Substitutions in a minibinder against a YdhG-like protein

The surface that the binder covered was a stretch of beta strands and their neighbouring loops, with a helix at one edge, on a YdhG-like domain-containing protein from the Terrabacteria group. The binder, 88 residues long, lay against it with its first and third helices. Nothing here was measured: the structures were computed, and every binding outcome was inferred from them.

Target sequence: MQSRAADVDAYLAEVPTERWPVLVALRDRCRAALPGYEEGMAHGMPSYARRGIVAVAWASQKRYVSLYVMEAEVVDGHREELAASGASVGKGCIRFAGPEKIDLALVDRLLRATATSATALC

Starting binder: NNHVSNLALLEIMFKTDQYSDEVVDLEEGGSEISRERLRRRIERLLAKAQALHRIAEGYAGQGSRQIAEAIAMLEEIIARARALLRRL

Folding the sequences together gives this model.
Amino acid sequence: MQSRAADVDAYLAEVPTERWPVLVALRDRCRAALPGYEEGMAHGMPSYARRGIVAVAWASQKRYVSLYVMEAEVVDGHREELAASGASVGKGCIRFAGPEKIDLALVDRLLRATATSATALC
Amino acid sequence: NNHVSNLALLEIMFKTDQYSDEVVDLEEGGSEISRERLRRRIERLLAKAQALHRIAEGYAGQGSRQIAEAIAMLEEIIARARALLRRL
């Protein structure tokens, strides 16, 4: 959903309570895997940016949880593994049909790959 | 050199997902509202998808795979919205 929430805490207060455990875990994984990134809101979504460049954003949508990984090569490198986990995988958007479909260990590897790629560009 | 900014790319990807969901909602739930309300909603979705498609097309020459995917998804959404209008 596109939210008017000012921060991620306010955003989480708006999502369905059934999704709280997994979305809090997703937030924790983002914060841990992306040291030096600023957590904020972009286009009504929780986002993780460094020097104004968003690397990752996620959203609670009506039918799924979406994870936006802005480095397409990172998604490509994990595409088969993500698809095998049951996610719908585009070129930069990963869609999980339900909270139980989110493989947090796999998400963590994807987030760490994102952090490594962004550091290499610097 | 019409390079898409990081935030513009994120916005295009997010809105494309939203419009994809909207067309599904209309395909699945259209019988629950009046024909006139349904037509207006489909027309609004079509207009939004066409506008975003034009914006994304402006970035098509940059080799961005995310832009290319968004364009393809928007063309499908537009085709599906037009199909819904024909069935009214």

Each design was built on the current lead and compared with it, beginning with the starting binder. All substitutions were in the binder.

Design 1. For the L10M variant, predicted binding to the target deteriorated. Binder L10, in helix 1, sat among target H43, M45, V54, A57, Y68 and M70. Methionine reached A42 but let go of Y68, and binder D21 lost its hydrogen bond to target Y64. A flexible, unbranched chain may have filled this largely hydrophobic pocket less snugly.

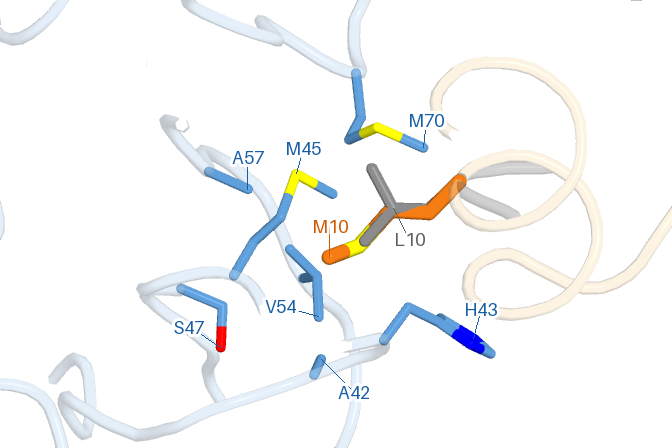
L10M among target A42, H43, M45, V54, A57 and M70, with the old side chain gray, the new one orange and target residues blue. Dashes in these pictures mark polar contacts in a single prediction; the discussion ignores those that don't recur across predictions.

Design 2. The modelled interface after Q66R was plausibly as stable as before. In helix 3, arginine kept the glutamine's hydrogen bond to the target M70 backbone, added one to the V69 backbone, and leaned on A72 instead of K91. Binder E69 meanwhile lost its contacts with target G90 and the K91 backbone, so gains and losses may have cancelled.

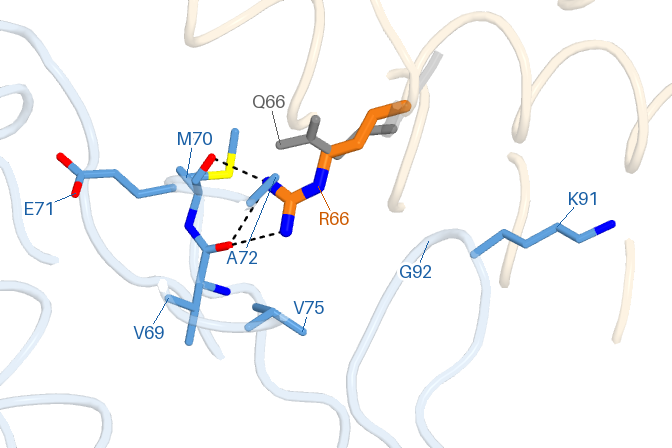
Q66R beside target V69, M70, A72 and K91.

Design 3. With L10E, the binder's predicted affinity fell sharply. Glutamate hydrogen-bonded to target H43 and the V54 backbone but gave up leucine's contacts with M45, A57 and Y68. The binder shifted, and its N6 came away from target V54. The new bonds probably could not repay the cost of putting a charge in a greasy pocket.

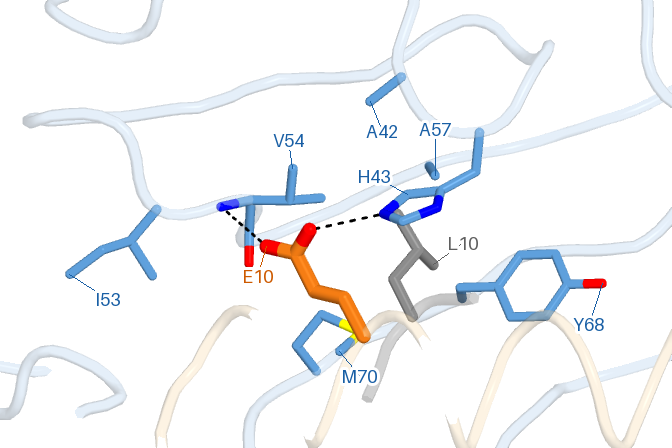
L10E with target H43, V54, A57, Y68 and M70.

Design 4. Computed affinity following L10S turned out far lower. Serine hydrogen-bonded to target H43 and touched M70, but was too short for the rest of leucine's pocket. As it carried no charge, the loss of hydrophobic bulk seemed enough to do serious harm here.

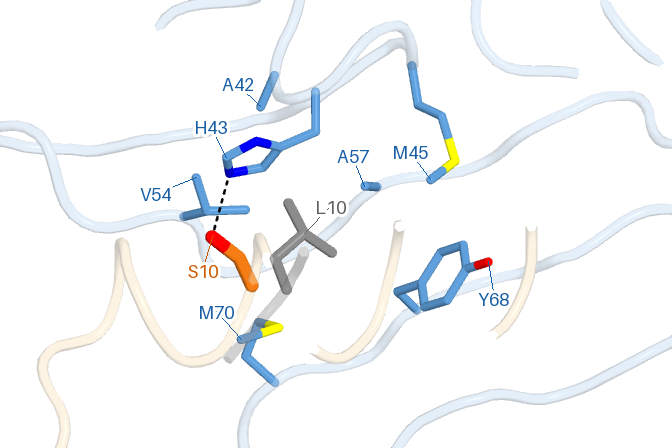
L10S with target H43, M45, V54, A57, Y68 and M70.

Design 5. The way I saw it, F14W was a non-event for predicted binding. Binder F14, a turn along from position 10, rested against target Q2, M45 and Y68. Tryptophan kept Q2 and M45 but not Y68, so the larger ring appeared tolerated without adding anything useful.

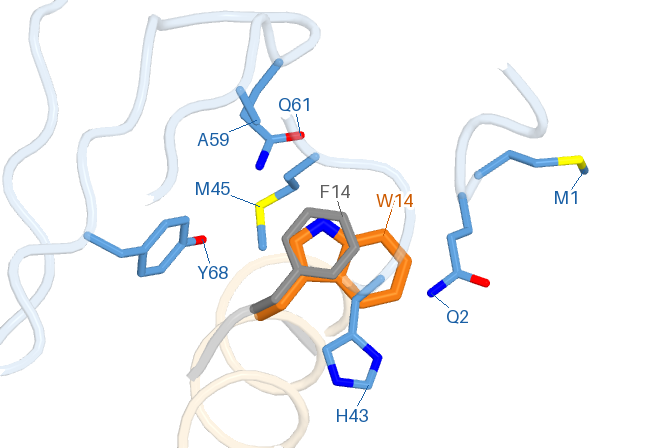
F14W near target Q2, M45 and Y68.

Design 6. When introduced into this binder, L7Y+Q66R had no appreciable effect on predicted binding. Tyrosine retained the backbone hydrogen bond from position 7 to target H43 and added contact with A42 and H43. R66 again bonded to the target's V69 and M70 backbone, while binder M13 lost touch with target M70. Since Q66R alone had been neutral, the tyrosine apparently contributed little.

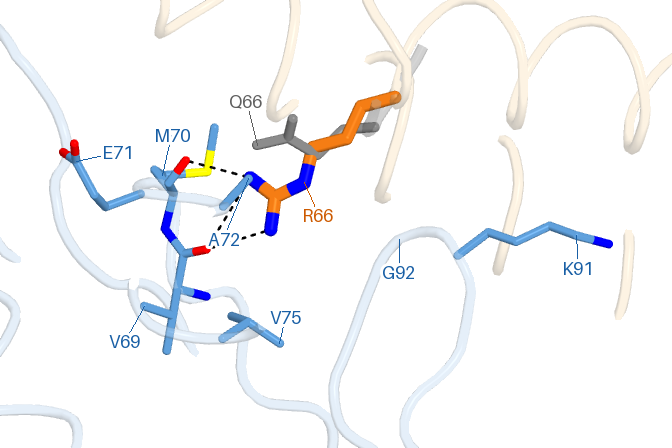
Q66R in the double variant, beside target V69, M70, A72 and K91.

Design 7. For the L9V variant, modelled binding probably persisted unchanged. Binder L9 touched only target M70, and the shorter valine still did. This spot at the pocket's edge seemed content with either nonpolar side chain.

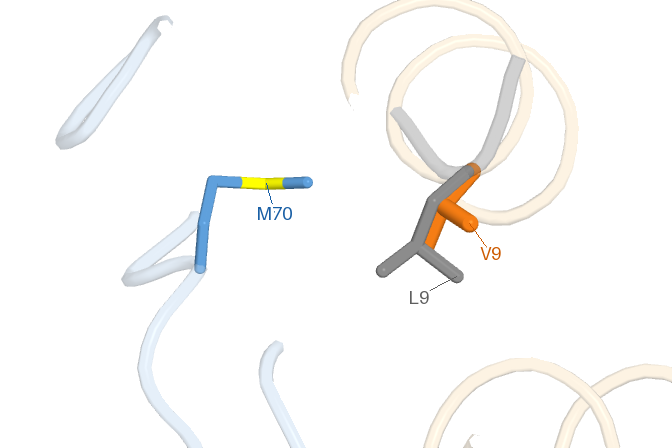
L9V next to target M70.

Design 8. The computed interface after L10F+D17V was plausibly more stable. F10 met the same target residues as leucine, now with a broad aromatic ring. Further along helix 1, D17 had made a hydrogen bond to target Y68 and a salt bridge to R95; valine dropped both and nestled against Y68, G92 and C93. A fuller pocket and a nonpolar neighbour for the tyrosine ring were both reasonable explanations, but this design could not separate them. Both substitutions were carried forward in the current lead.

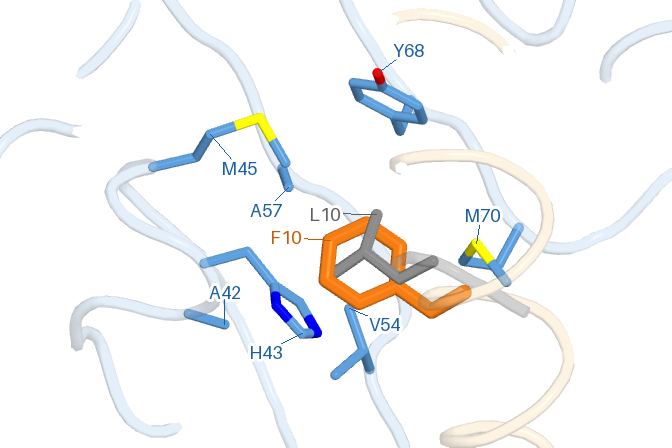
L10F among target H43, M45, V54, A57, Y68 and M70.

Design 9. With E69Q, predicted affinity fell steeply. In the current lead, binder E69 in helix 3 formed a salt bridge with target R79 and lay against G90. Glutamine lost both and touched K91 instead, while binder F10 and M13 came off target Y68. The two side chains are nearly the same size, which pointed to the negative charge as what mattered.

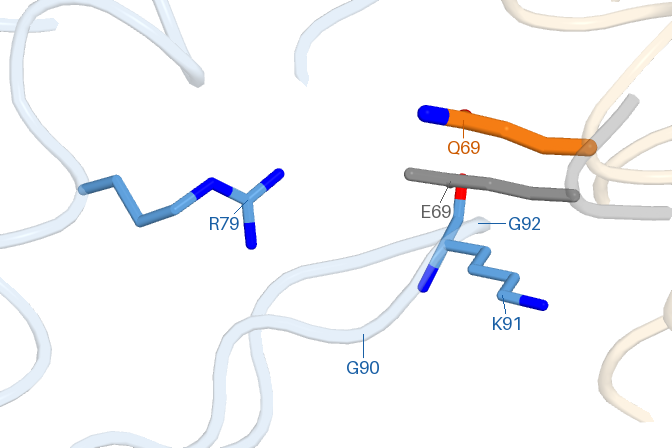
E69Q near target R79, G90, K91 and G92.

Design 10. Predicted affinity following V17L+E69T turned out much lower. Leucine kept valine's contacts with target Y68 and G92 but traded C93 for M70. Threonine lost the R79 salt bridge and found no lasting partner. The binder moved, pulling its N6 and L9 away from target V54 and M70. Losing the charge at 69 could have explained this, so leucine's own effect remained unknown.

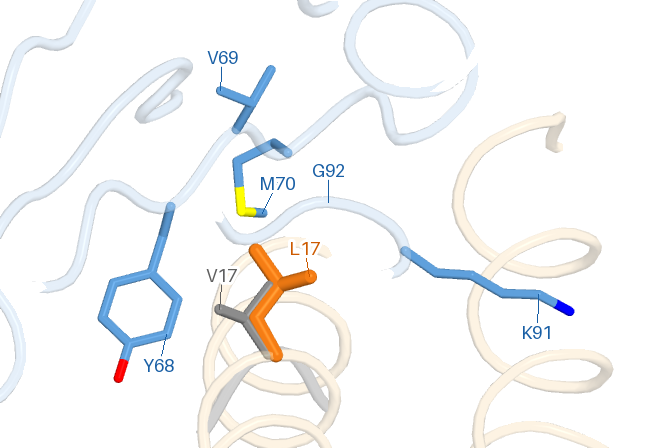
V17L with target Y68, M70 and G92, the old binder overlaid on the new pose.

Design 11. As I read the prediction, Q18E was a gain for binding. Binder Q18, in helix 1, had only grazed target M1 and Q2. Glutamate settled against Q2 and hydrogen-bonded to it, and binder E69 picked up a hydrogen bond to the target G92 backbone. A carboxylate is a strong acceptor and may have held the target's N-terminal segment better. E18 joined F10 and V17 in the current lead.

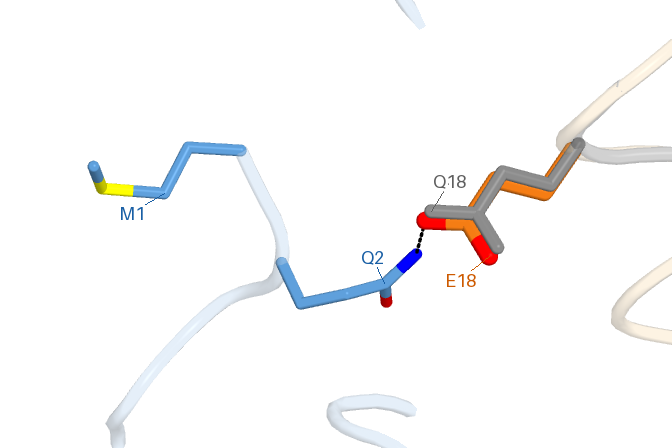
Q18E beside target M1 and Q2.

Design 12. When introduced into the current lead, E76D severely impaired predicted binding. Neither glutamate nor aspartate at binder position 76 made a persistent target contact, yet the hydrogen bonds from binder E18 to target Q2 and from binder E69 to target G92 disappeared. Aspartate is a poorer helix former and might have unsettled the binder, but the local contacts did not explain the result.

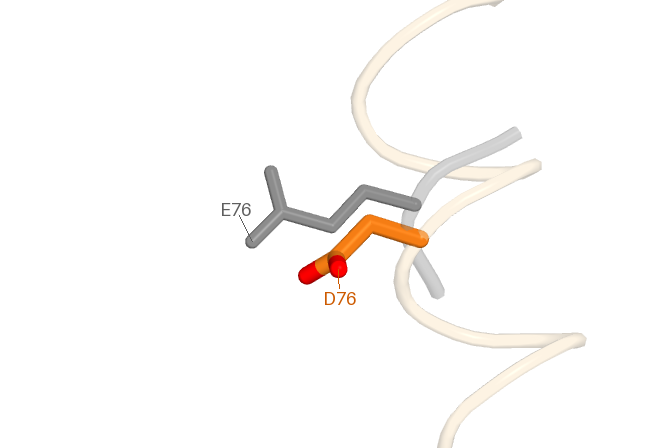
E76D in the binder, with no target residue near enough to be drawn.

Design 13. For the V17D+E76D variant, computed binding deteriorated greatly. D17 regained the hydrogen bond to target Y68 and the salt bridge to R95 but lost valine's contact with G92, and binder D76 again had no steady partner. Binder E18 and D21 lost their hydrogen bonds to target Q2 and Y64. E76D had been damaging alone, so this pair said little about position 17.

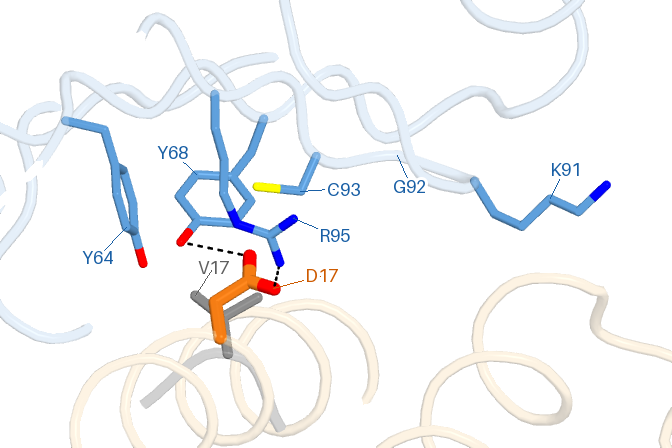
V17D in the double variant, with target Y64, Y68, G92, C93 and R95.

Design 14. The modelled interface after V17D alone was plausibly far less stable. Aspartate bonded to target Y68 and R95, and through its backbone to Y64, but gave up valine's contacts with G92 and C93. Binder F14 also left target H43, and E18 lost its bond to Q2. This isolated valine's value in the current lead: shedding water from a carboxylate probably cost more than the polar bonds returned.

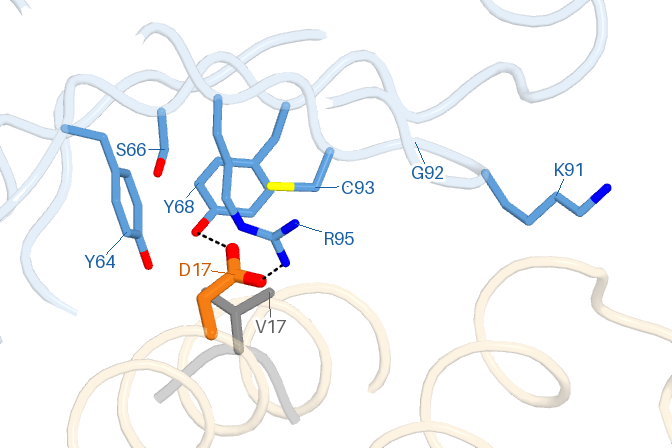
V17D with target Y64, Y68, G92, C93 and R95.

Design 15. With Q66R+E69Q, expected affinity fell a long way. R66 added its usual hydrogen bond to the target V69 backbone while retaining M70 and A72. Q69 exchanged glutamate's hold on target G90 and the G92 backbone for contact with K91. Given the earlier single substitutions, I suspected position 69, and arginine offered no rescue.

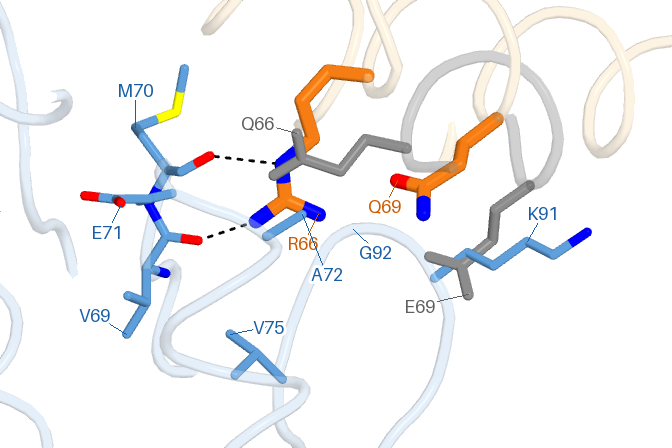
Q66R+E69Q with target V69, M70, A72, K91 and G92.

Design 16. Predicted affinity following E69Q alone turned out far lower in this background too. Glutamate had met target G90 and the G92 backbone; with glutamine, the binder could not be placed reliably, so no new contacts could be read. The current lead showed no R79 salt bridge, suggesting that the charge suited this basic region, around target K91, beyond any single pairing.

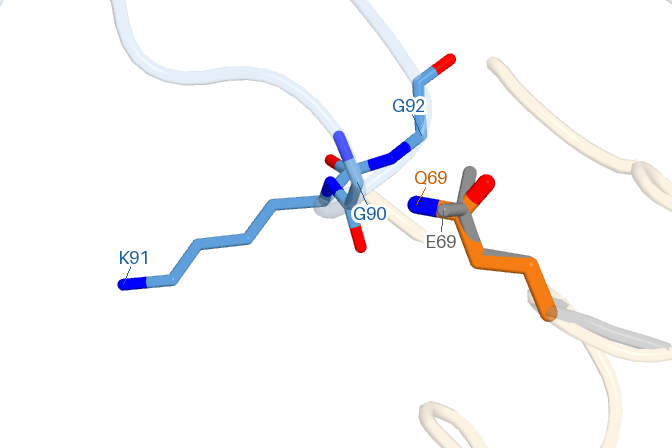
E69Q beside target G90, K91 and G92, with the variant overlaid on the earlier design's pose.

Design 17. The way I saw it, F10L+V17D was a heavy loss for predicted binding. Leucine touched the same pocket residues as phenylalanine, while aspartate again swapped target G92 and C93 for polar bonds to Y64, Y68 and R95. Binder E18 bonded to the target M1 backbone instead of Q2. V17D alone had already cost a great deal, so phenylalanine's advantage over leucine stayed unproven.

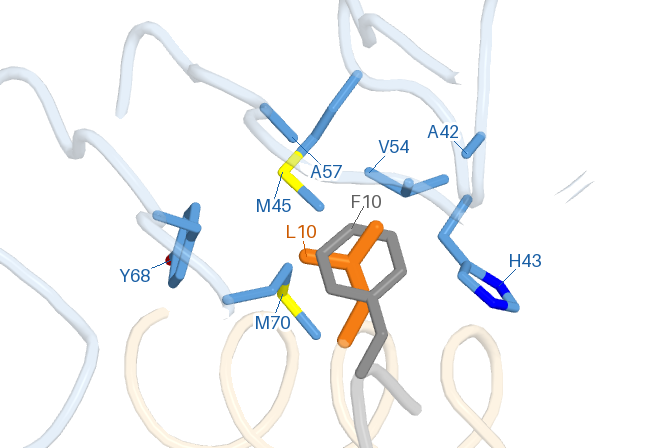
F10L among target H43, M45, V54, A57, Y68 and M70.

Design 18. When introduced together, E11A+M13A badly impaired modelled binding. Binder E11 had rested on target H43, and M13 on Y68 and M70. With both cut back to alanine, no trustworthy arrangement of the complex emerged. Stripping the pocket's rim was a likely cause, though the loss could not be assigned to either residue.

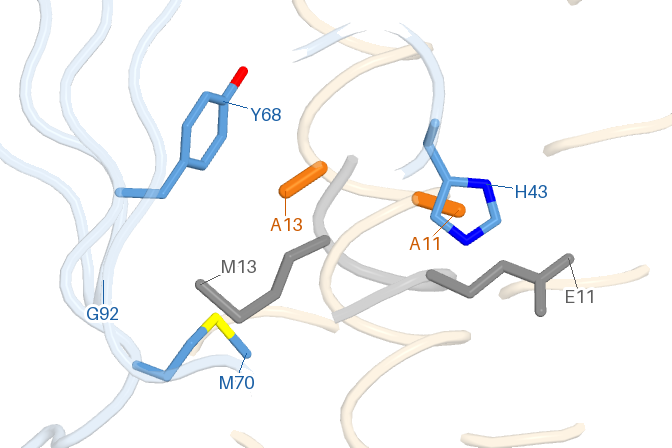
E11A+M13A with target H43, Y68, M70 and G92.

The best design overall was design 11, carrying L10F+D17V+Q18E. It was predicted to bind far better than the starting binder, with a confidently modelled interface.

Final binder: NNHVSNLALFEIMFKTVEYSDEVVDLEEGGSEISRERLRRRIERLLAKAQALHRIAEGYAGQGSRQIAEAIAMLEEIIARARALLRRL

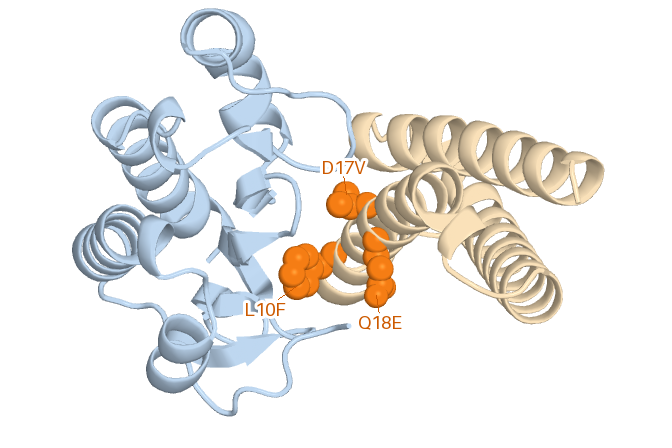
The whole final complex, with the target pale blue, the binder pale orange and the side chains that differ from the start as orange spheres.

For this target, the predictions favored a hydrophobic core on helix 1 with polar contacts around it. Binder position 10 needed a bulky nonpolar side chain, phenylalanine or leucine, in the pocket of target H43, M45, V54, A57, Y68 and M70. Position 17 did better with valine than aspartate against target Y68, G92 and C93, and position 18 with glutamate than glutamine beside Q2. On helix 3, position 69 wanted glutamate by the target's G90–G92 loop. Binder D21, D25 and E28 also paired with target R95, K62 and R63, though they were never varied. There was latitude for tyrosine at binder position 7, valine at 9, tryptophan at 14 and arginine at 66.

The predictions argued against methionine and especially small polar or charged residues at binder position 10, aspartate at 17, removing the charge at 69, and trimming 11 and 13 together. They also favored keeping binder E76, although it had no steady contact with the target.